# A Nanobody for the N-Terminal Domain of a Copper Amine Oxidase

The target is a copper amine oxidase N-terminal domain-containing protein from Schinkia azotoformans, and the stretch used here may be only one domain of it. The binder is a nanobody, a single antibody domain that meets its target mainly through three loops, CDR1, CDR2 and CDR3. Every structure and every outcome below is computed; nothing was measured in the lab.

Target sequence: ITTDKEDYYLIEDPLRTVYVNNDKVTFSRNPVIAKDYTFVPYKLTFLIFGLNAEWDKGNNKIIAIKDEQRLEIEIGSNIAYYNNKEIEMEVPAQVMDSEVIVPIEWISKLFNKTVDKEIGTNSVYITL

Starting nanobody: EVQLVESGGGLVQAGGSLRLSCVASGIDIADHVMAWYRQPPGNERDWVATIIKRPLQYADSVKGRFTVSRDNAKNTLYLQMNSLEPEDTATYYCWDFDIDIWGQGTLVTVSS

Backbone model:
């Protein structure tokens, strides 16, 4: 994976497990790891946070909406817009196997949710 | 053939309650991510609630009034709607995220 800051290796990890409020979440593909971020398909990821997300292929971005909240992520870019304010994604969203994958830990922190990783395990715990 | 069939919609006065059911056939939904959506007349389909094993999250507009649940023995998803308001008028759809299948919808009309 390439970002504005540095290059990262993409590592598919079928053993990486994501829990949300202690429920295991199964995504449509194995997670992809880059720079200690877990990349998973965008649609379920945003649904977890209550956002309706669509892929605007013509403008190469994901638009996720909940009530008055709007997040626009430019795919392959470190630039996103949250409620029309430019913000930086540390690692950009990627297209893989005809699906947009997004860094779930970054998104969790954007929405002020707790992310915990157990030492010695391959598990990510998100508390909503 | 996999189907989701919603029922329980109808006409109710404001302040009333309804319980919607979504019965799945042809597939076991016990471990699936399920959601309720609603489409008000002339508007886009809006998210209402998501459940995995337990309720995960609700739209702010229904929080505290609506409860999503699942009965795995009956392969059925429920939406309990309390303190209904006219703005809750919509066609309600259940959705199985894991297999990307929608039900046909059930109409809820809340009168003043």

Residues are numbered sequentially along each chain, so the nanobody numbers do not follow an antibody scheme.

The site has two characters. One is a greasy helix face, where the target's Leu44, Leu47 and Ile48 lie close to Lys43 and Phe49. The other is a more polar edge, with Asn21, Asp23 and Lys24 in a loop and Asn52 and Lys66 on strands. In the starting model, the binder's Val33 (CDR1) rests against Leu44, while Thr50 (CDR2) and Trp95 (CDR3) meet Leu47. Phe97 (CDR3) covers Lys43, Leu44 and Leu47. On the polar edge, Arg54 (CDR2) forms a salt bridge with Asp23, and the Gln57 side chain (CDR2) hydrogen-bonds to the backbone of Phe49. This starting design is the first template, the design each trial modifies and is compared with.

## Trial 1: Ile52Phe/Lys53Tyr/Arg54Ser/Gln57Arg

These four CDR2 substitutions together are disfavored by the calculation, and the template stays as it was. In the template, Ile52 lightly touches the target's Lys24 and Val25, and Lys53 grazes Asp23. Arg54 does more: a salt bridge and a backbone hydrogen bond to Asp23, plus a side-chain hydrogen bond to the backbone of Asn21. Gln57 lies against Phe49 and bonds to its backbone. The variant's predicted placement is too uncertain to read new contacts from. One plausible factor is charge, since Lys53Tyr and Arg54Ser remove two positive groups near Asp23, but the four effects cannot be separated.

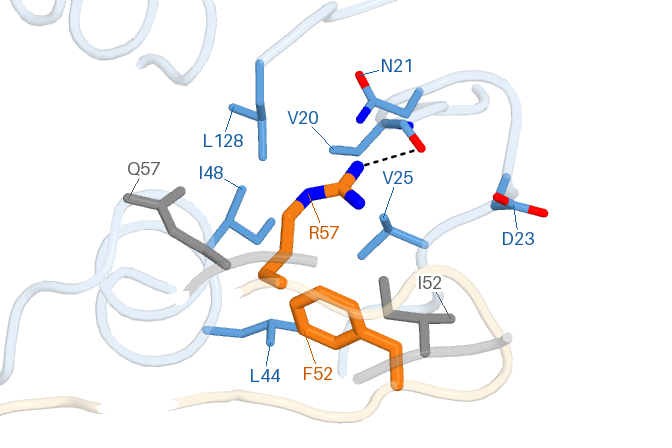
Ile52Phe and Gln57Arg near the target's Val20, Asp23, Val25, Leu44 and Ile48, with the old side chains in gray, the new ones in orange and the target's residues in blue. The close-ups each come from a single predicted structure, whose polar contacts are dashed; the text follows the consensus of the predictions, so the two can differ.

## Trial 2: Arg54Ser/Ile99Val

This pair comes out ahead in the prediction and becomes the new template. Ser54 gives up Arg54's salt bridge with the target's Asp23 and its bond to the backbone of Asn21. It keeps the backbone hydrogen bond to Asp23 and adds a hydrogen bond from its own side chain. Elsewhere, Gln57 loses its bond to the backbone of Phe49. Residue 99, in CDR3, has no lasting contact with the target as either isoleucine or valine. On paper the interface loses more than it gains, so the contacts do not explain the improvement, and neither substitution can be credited alone.

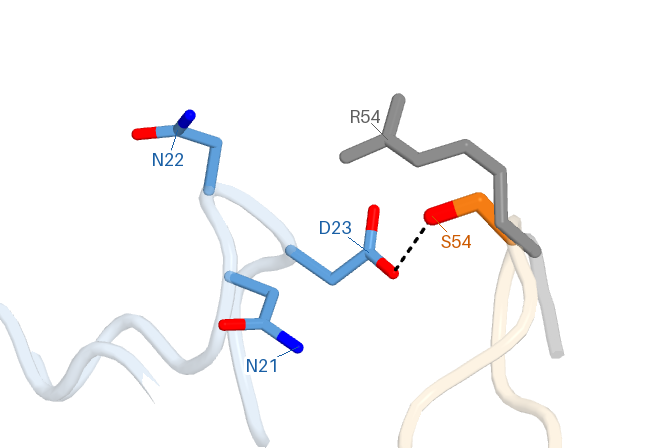
Arg54Ser beside the target's Asn21, Asn22 and Asp23.

## Trial 3: Ala59Met

At the end of CDR2, this single substitution is expected to hurt, so the template is kept. Ala59 makes no steady contact with the target, and Met59 reaches only far enough to brush Asp67. A likely reason is polarity: a greasy side chain has little to gain beside a charged aspartate.

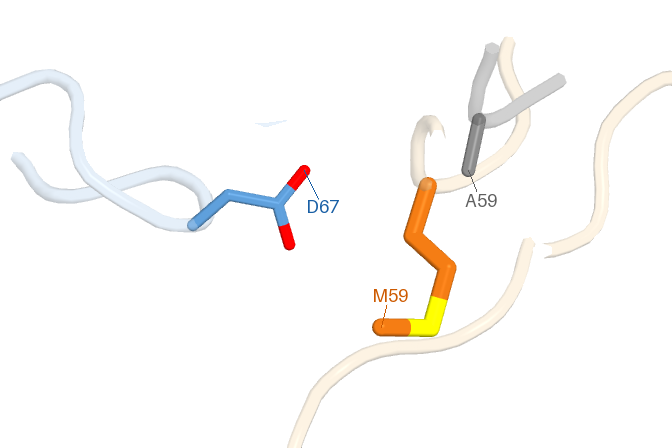
Ala59Met near the target's Asp67.

## Trial 4: Ala59Met/Phe97Met

Here the same change at 59 is joined by one in CDR3, and the pair is computed to be strongly unfavorable. The template does not change. Phe97 lies across the target's Lys43, Leu44 and Leu47, whereas Ala59 has no steady contact. No dependable placement emerges for either methionine, so there are no new contacts to compare. Ala59Met was already unfavorable alone and may contribute, but how much Phe97Met adds remains open.

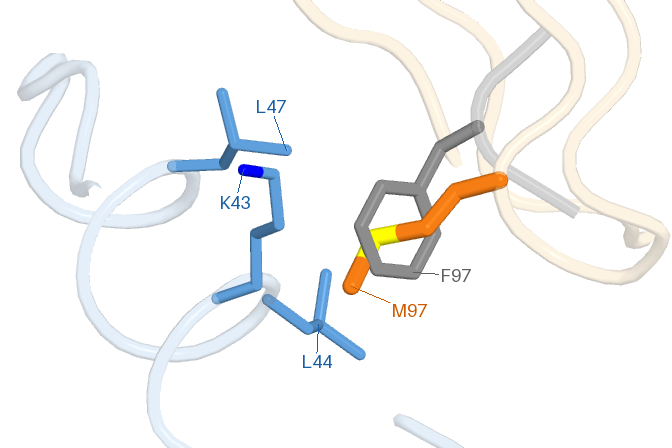
Phe97Met facing the target's Lys43, Leu44 and Leu47.

## Trial 5: Ser54Arg/Pro55Thr/Tyr58Phe/Phe97Met

Three CDR2 substitutions and one in CDR3 outperform the template in silico, and all four are carried forward. Arg54 regains the salt bridge with the target's Asp23 and keeps the backbone hydrogen bond there. Thr55 hydrogen-bonds to Asn21, which Pro55 only grazed. Phe58 now skims Lys66, and Met97 covers the same Lys43, Leu44 and Leu47 as Phe97 did. Around them, Tyr37 gains a hydrogen bond to Asn52, Trp47 meets Asn52 and Ile52 settles against Ile48, while Leu56 leaves Val20. The added polar contacts at Asn21 and Asp23 probably help, though the gain belongs to the group.

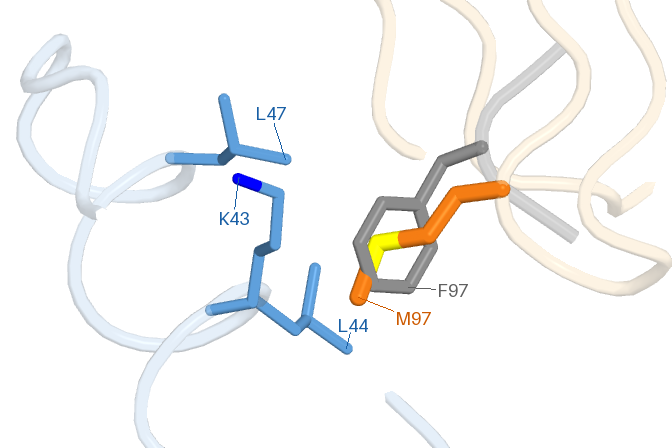
Phe97Met against the target's Lys43, Leu44 and Leu47.

## Trial 6: Arg54Asn

Tested alone, this CDR2 substitution underperforms in silico, and the template stands. Asn54 keeps the backbone hydrogen bond to the target's Asp23 but loses the salt bridge. The inference is direct: asparagine carries no charge, so it cannot replace arginine's attraction to the aspartate.

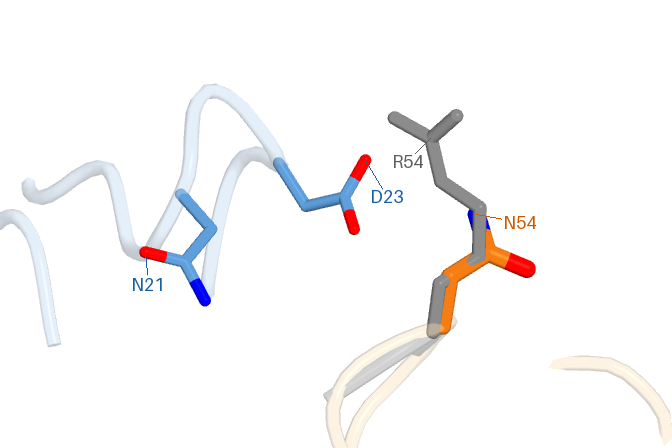
Arg54Asn beside the target's Asn21 and Asp23.

## Trial 7: Thr50Trp/Lys53Tyr/Arg54His/Thr55Ile

This CDR2 set falls far behind in the prediction, leaving the template unchanged. There, Thr50 makes slight contact with the target's Leu47. Lys53 lies against Asp23, and its side chain hydrogen-bonds to the backbone of Lys24. Arg54 holds its salt bridge with Asp23, and Thr55 its hydrogen bond to Asn21. The variant's pose is not reliable enough to show what replaces these. Weakened polar and charged contacts along the Asn21 to Lys24 loop are a reasonable suspect, but no single substitution can be blamed.

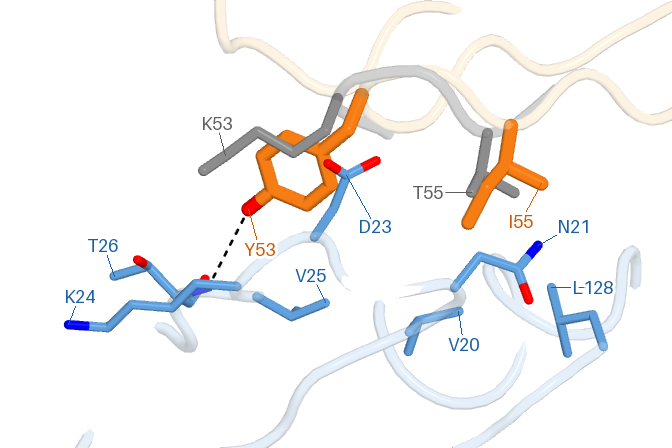
Lys53Tyr and Thr55Ile near the target's Asn21, Asp23, Lys24 and Val25.

## Trial 8: Gln57Asn/Met97Val

One side chain in CDR2 and one in CDR3 are shortened, and the result is strongly disfavored by the calculation. The template remains. Gln57 bonds through its side chain to the backbone of the target's Ile48 and also rests on Ile48 and Gly50; Asn57 keeps the bond but loses that packing. Met97 spans Lys43, Leu44 and Leu47, while Val97 reaches only the two leucines. Thr55 also loses its bond to Asn21. Size offers a likely explanation, as both shorter side chains cover less of the target, but their shares cannot be divided.

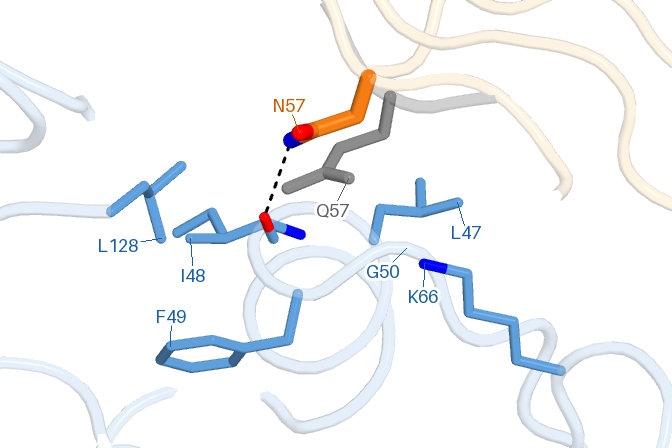
Gln57Asn near the target's Leu47, Ile48, Phe49 and Gly50.

## Trial 9: Phe58Glu

This lone change in CDR2 is computed to be unfavorable, so the template is retained. Phe58 only skims the target's Lys66, and so does Glu58. A negative side chain near a lysine might look promising, yet no salt bridge forms in the model. With the contacts essentially unchanged, they do not account for the loss.

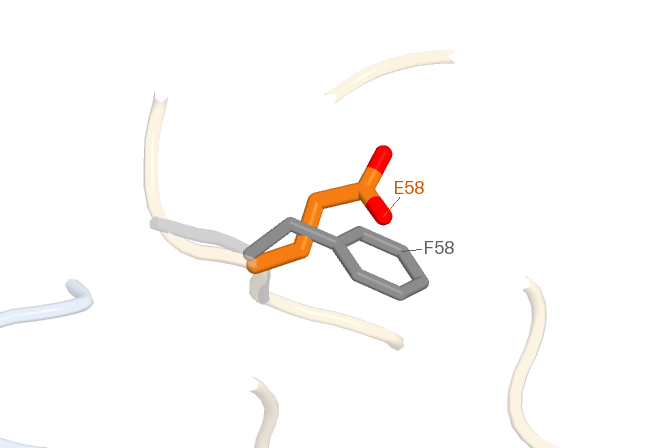
Phe58Glu, with no target residue close enough to be drawn.

## Trial 10: Thr50Ala

Removing the hydroxyl of this CDR2 residue is expected to help by a large margin, and the variant becomes the template. Thr50 touched the target's Leu47 only lightly, while Ala50 sits firmly against it. Ile52 also gains contact with Leu47, although Trp95 loses its own. Because this is a single substitution, the gain is its own. A small nonpolar side chain plausibly suits the greasy leucine better than one with a polar group.

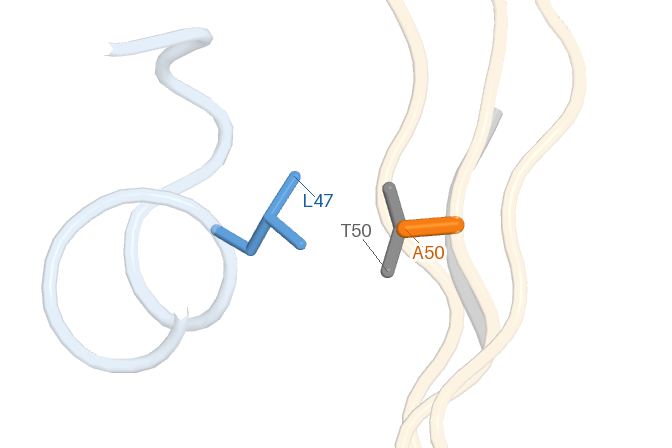
Thr50Ala at the target's Leu47.

## Trial 11: His32Asp/Ala50Thr/Ile52Phe/Met97Phe

With changes in all three loops, this variant is predicted to perform about as well as the template, which therefore stays. Residue 32, in CDR1, has no steady contact before or after. Thr50 still rests on the target's Leu47. Phe52 trades Leu44 and Leu47 for Val20, Asp23 and Val25 while keeping Ile48, and Phe97 adds Leu47 to Lys43 and Leu44. Val33, Trp47 and Gln57 pick up contacts with Leu47, Lys66 and Phe49 respectively. In exchange, Tyr37 no longer packs against Asn52, and Trp47 leaves both Leu47 and Asn52. Gains and losses may simply offset each other.

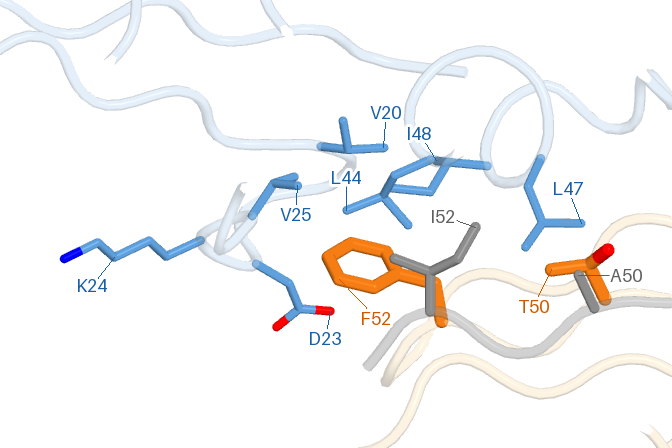
Ile52Phe and Ala50Thr among the target's Val20, Asp23, Val25, Leu44, Leu47 and Ile48.

## Trial 12: Val33Trp/Lys53Arg/Thr55Leu/Phe58Val

One CDR1 and three CDR2 substitutions trail the template by a wide margin in silico, and it is kept. The template's Val33 nestles against the target's Leu44, Lys53 lies along Asp23, Thr55 hydrogen-bonds to Asn21, and Phe58 skims Lys66. The variant's modelled placement is too doubtful to compare. Tryptophan is much bulkier than valine and may not fit in Val33's place, but the other three changes could matter as much.

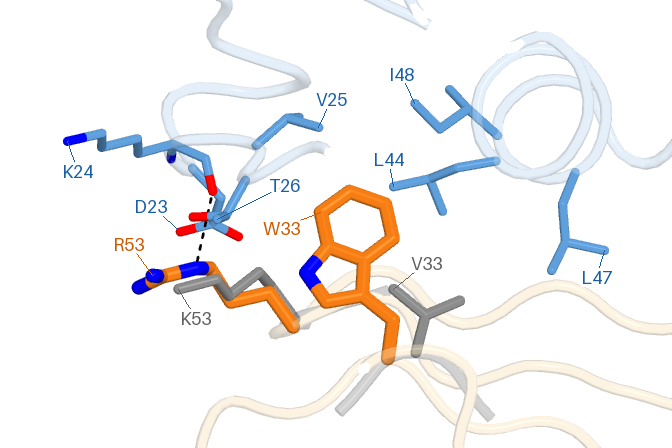
Val33Trp and Lys53Arg near the target's Asp23, Lys24, Leu44, Leu47 and Ile48.

## Trial 13: Ala50Ile/Ile52Leu/Thr55Asn/Gln57Ile

Four changes within CDR2 are computed to be highly unfavorable, and the template holds. Before them, Ala50 rests on the target's Leu47, Ile52 fills space beside Leu44, Leu47 and Ile48, Thr55 bonds to Asn21, and Gln57 bonds to the backbone of Ile48. The new arrangement cannot be read with confidence. One probable cost is polar: isoleucine at 57 has no side-chain group able to hydrogen-bond. The set does not show how much that matters.

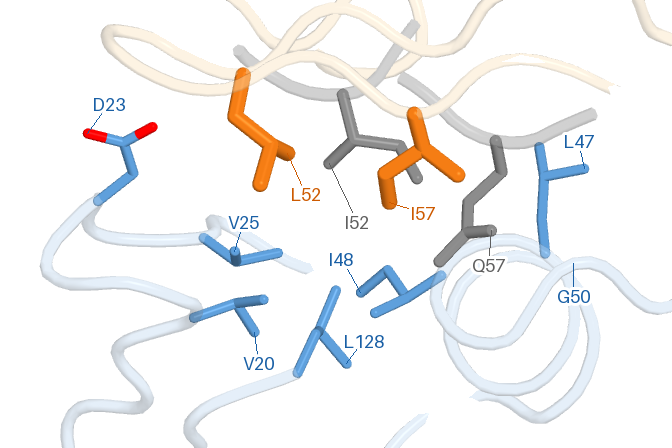
Gln57Ile and Ile52Leu near the target's Val20, Leu47, Ile48 and Gly50.

## Trial 14: Ile52Arg/Lys53Met

Two neighboring CDR2 residues change, and the calculation puts the pair far behind the template, which stays. Ile52 sits among the target's Leu44, Leu47 and Ile48, and Lys53 beside Asp23. No trustworthy pose shows where the new side chains go. Still, the pair places a charge where the surroundings are greasy and a greasy group where they are charged, a mismatch that could explain the drop.

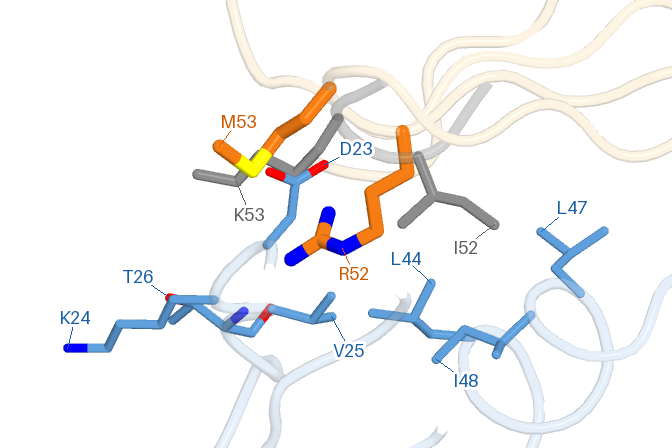
Ile52Arg and Lys53Met, laid onto the earlier design's pose, near the target's Asp23, Lys24, Leu44, Leu47 and Ile48.

## Trial 15: Arg54Gly/Trp95Phe

This pairing of a CDR2 and a CDR3 substitution comes out behind in the prediction, and the template is unchanged. Gly54 keeps the backbone hydrogen bond to the target's Asp23 but not the salt bridge. Trp95 lies against Lys43, whereas Phe95 has no steady contact, and Tyr37 stops packing against Asn52. Glycine has no side chain with which to form a salt bridge, which likely accounts for part of the loss; the smaller ring at 95 may account for some too.

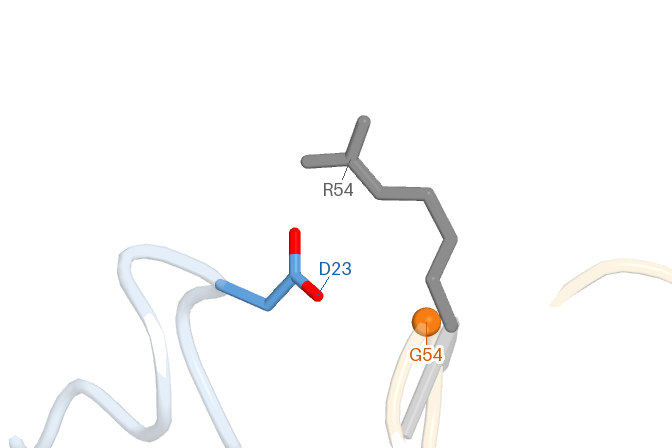
Arg54Gly at the target's Asp23.

## Trial 16: Val33Gln/Ile52Val/Arg54Gly/Thr55Val

The last set, one CDR1 and three CDR2 substitutions, is expected to hurt badly, so the template survives. It gives up Val33 against the target's Leu44, Ile52 among Leu44, Leu47 and Ile48, Arg54's salt bridge with Asp23 and Thr55's bond to Asn21. What the new residues do is unclear, because the model gives them no dependable position. Gly54 and Val55 both lack polar side-chain groups, a plausible source of trouble at this edge, though the four changes remain entangled.

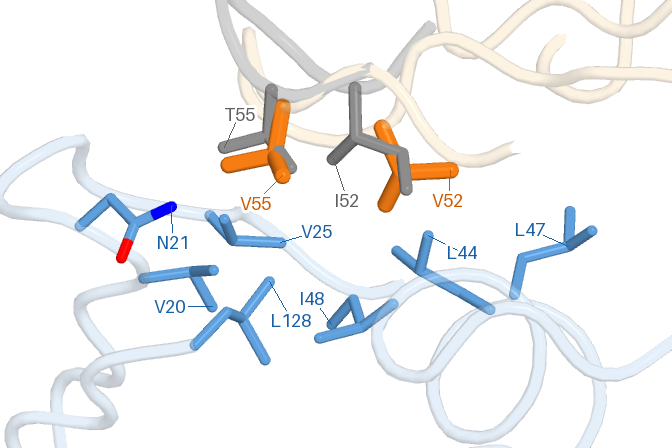
Ile52Val and Thr55Val, laid onto the earlier design's pose, near the target's Asn21, Val25, Leu44, Leu47 and Ile48.

## The best design

The overall best is the template set in Trial 10. It differs from the start by Thr50Ala, Pro55Thr, Tyr58Phe, Phe97Met and Ile99Val, and is predicted to be far better.

Final nanobody: EVQLVESGGGLVQAGGSLRLSCVASGIDIADHVMAWYRQPPGNERDWVAAIIKRTLQFADSVKGRFTVSRDNAKNTLYLQMNSLEPEDTATYYCWDMDVDIWGQGTLVTVSS

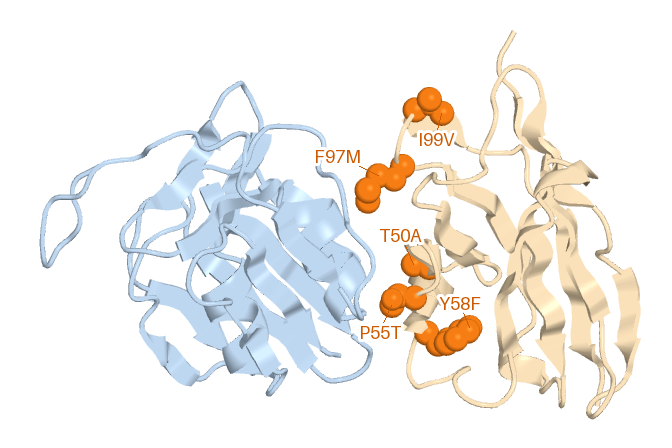
The whole final complex, with the target in pale blue, the binder in pale orange and the side chains that differ from the start as orange spheres.

## What this target wants from a binder

Against the greasy helix face, the predictions favor compact, nonpolar side chains. The clearest case is position 50, where alanine alone brings a large gain at the target's Leu47. Threonine there is not ruled out, since it returns without net loss in a group of changes. Isoleucine at 52 and valine at 33 serve the same face. Phenylalanine at 52 holds level in one group and loses in another, while arginine, leucine and valine there appear only in losing groups. At 97, methionine and phenylalanine both cover Lys43 and Leu44, and the shorter valine is part of a losing pair.

Along the polar edge, the predictions favor a positive charge facing Asp23. Arginine at 54 beats asparagine in a direct test, though serine there was part of an early improvement, so the preference may depend on its surroundings. Lysine at 53, threonine at 55 and glutamine at 57 also look worth keeping: every replacement tried in the designs that carried them lost, but always alongside other changes.

The predictions advise against methionine at 59 and glutamate at 58, each unfavorable alone. More tentatively, they warn against bulky tryptophan at 33 or 50, charge in the greasy patch, and losing the polar groups that face Asn21 and Asp23.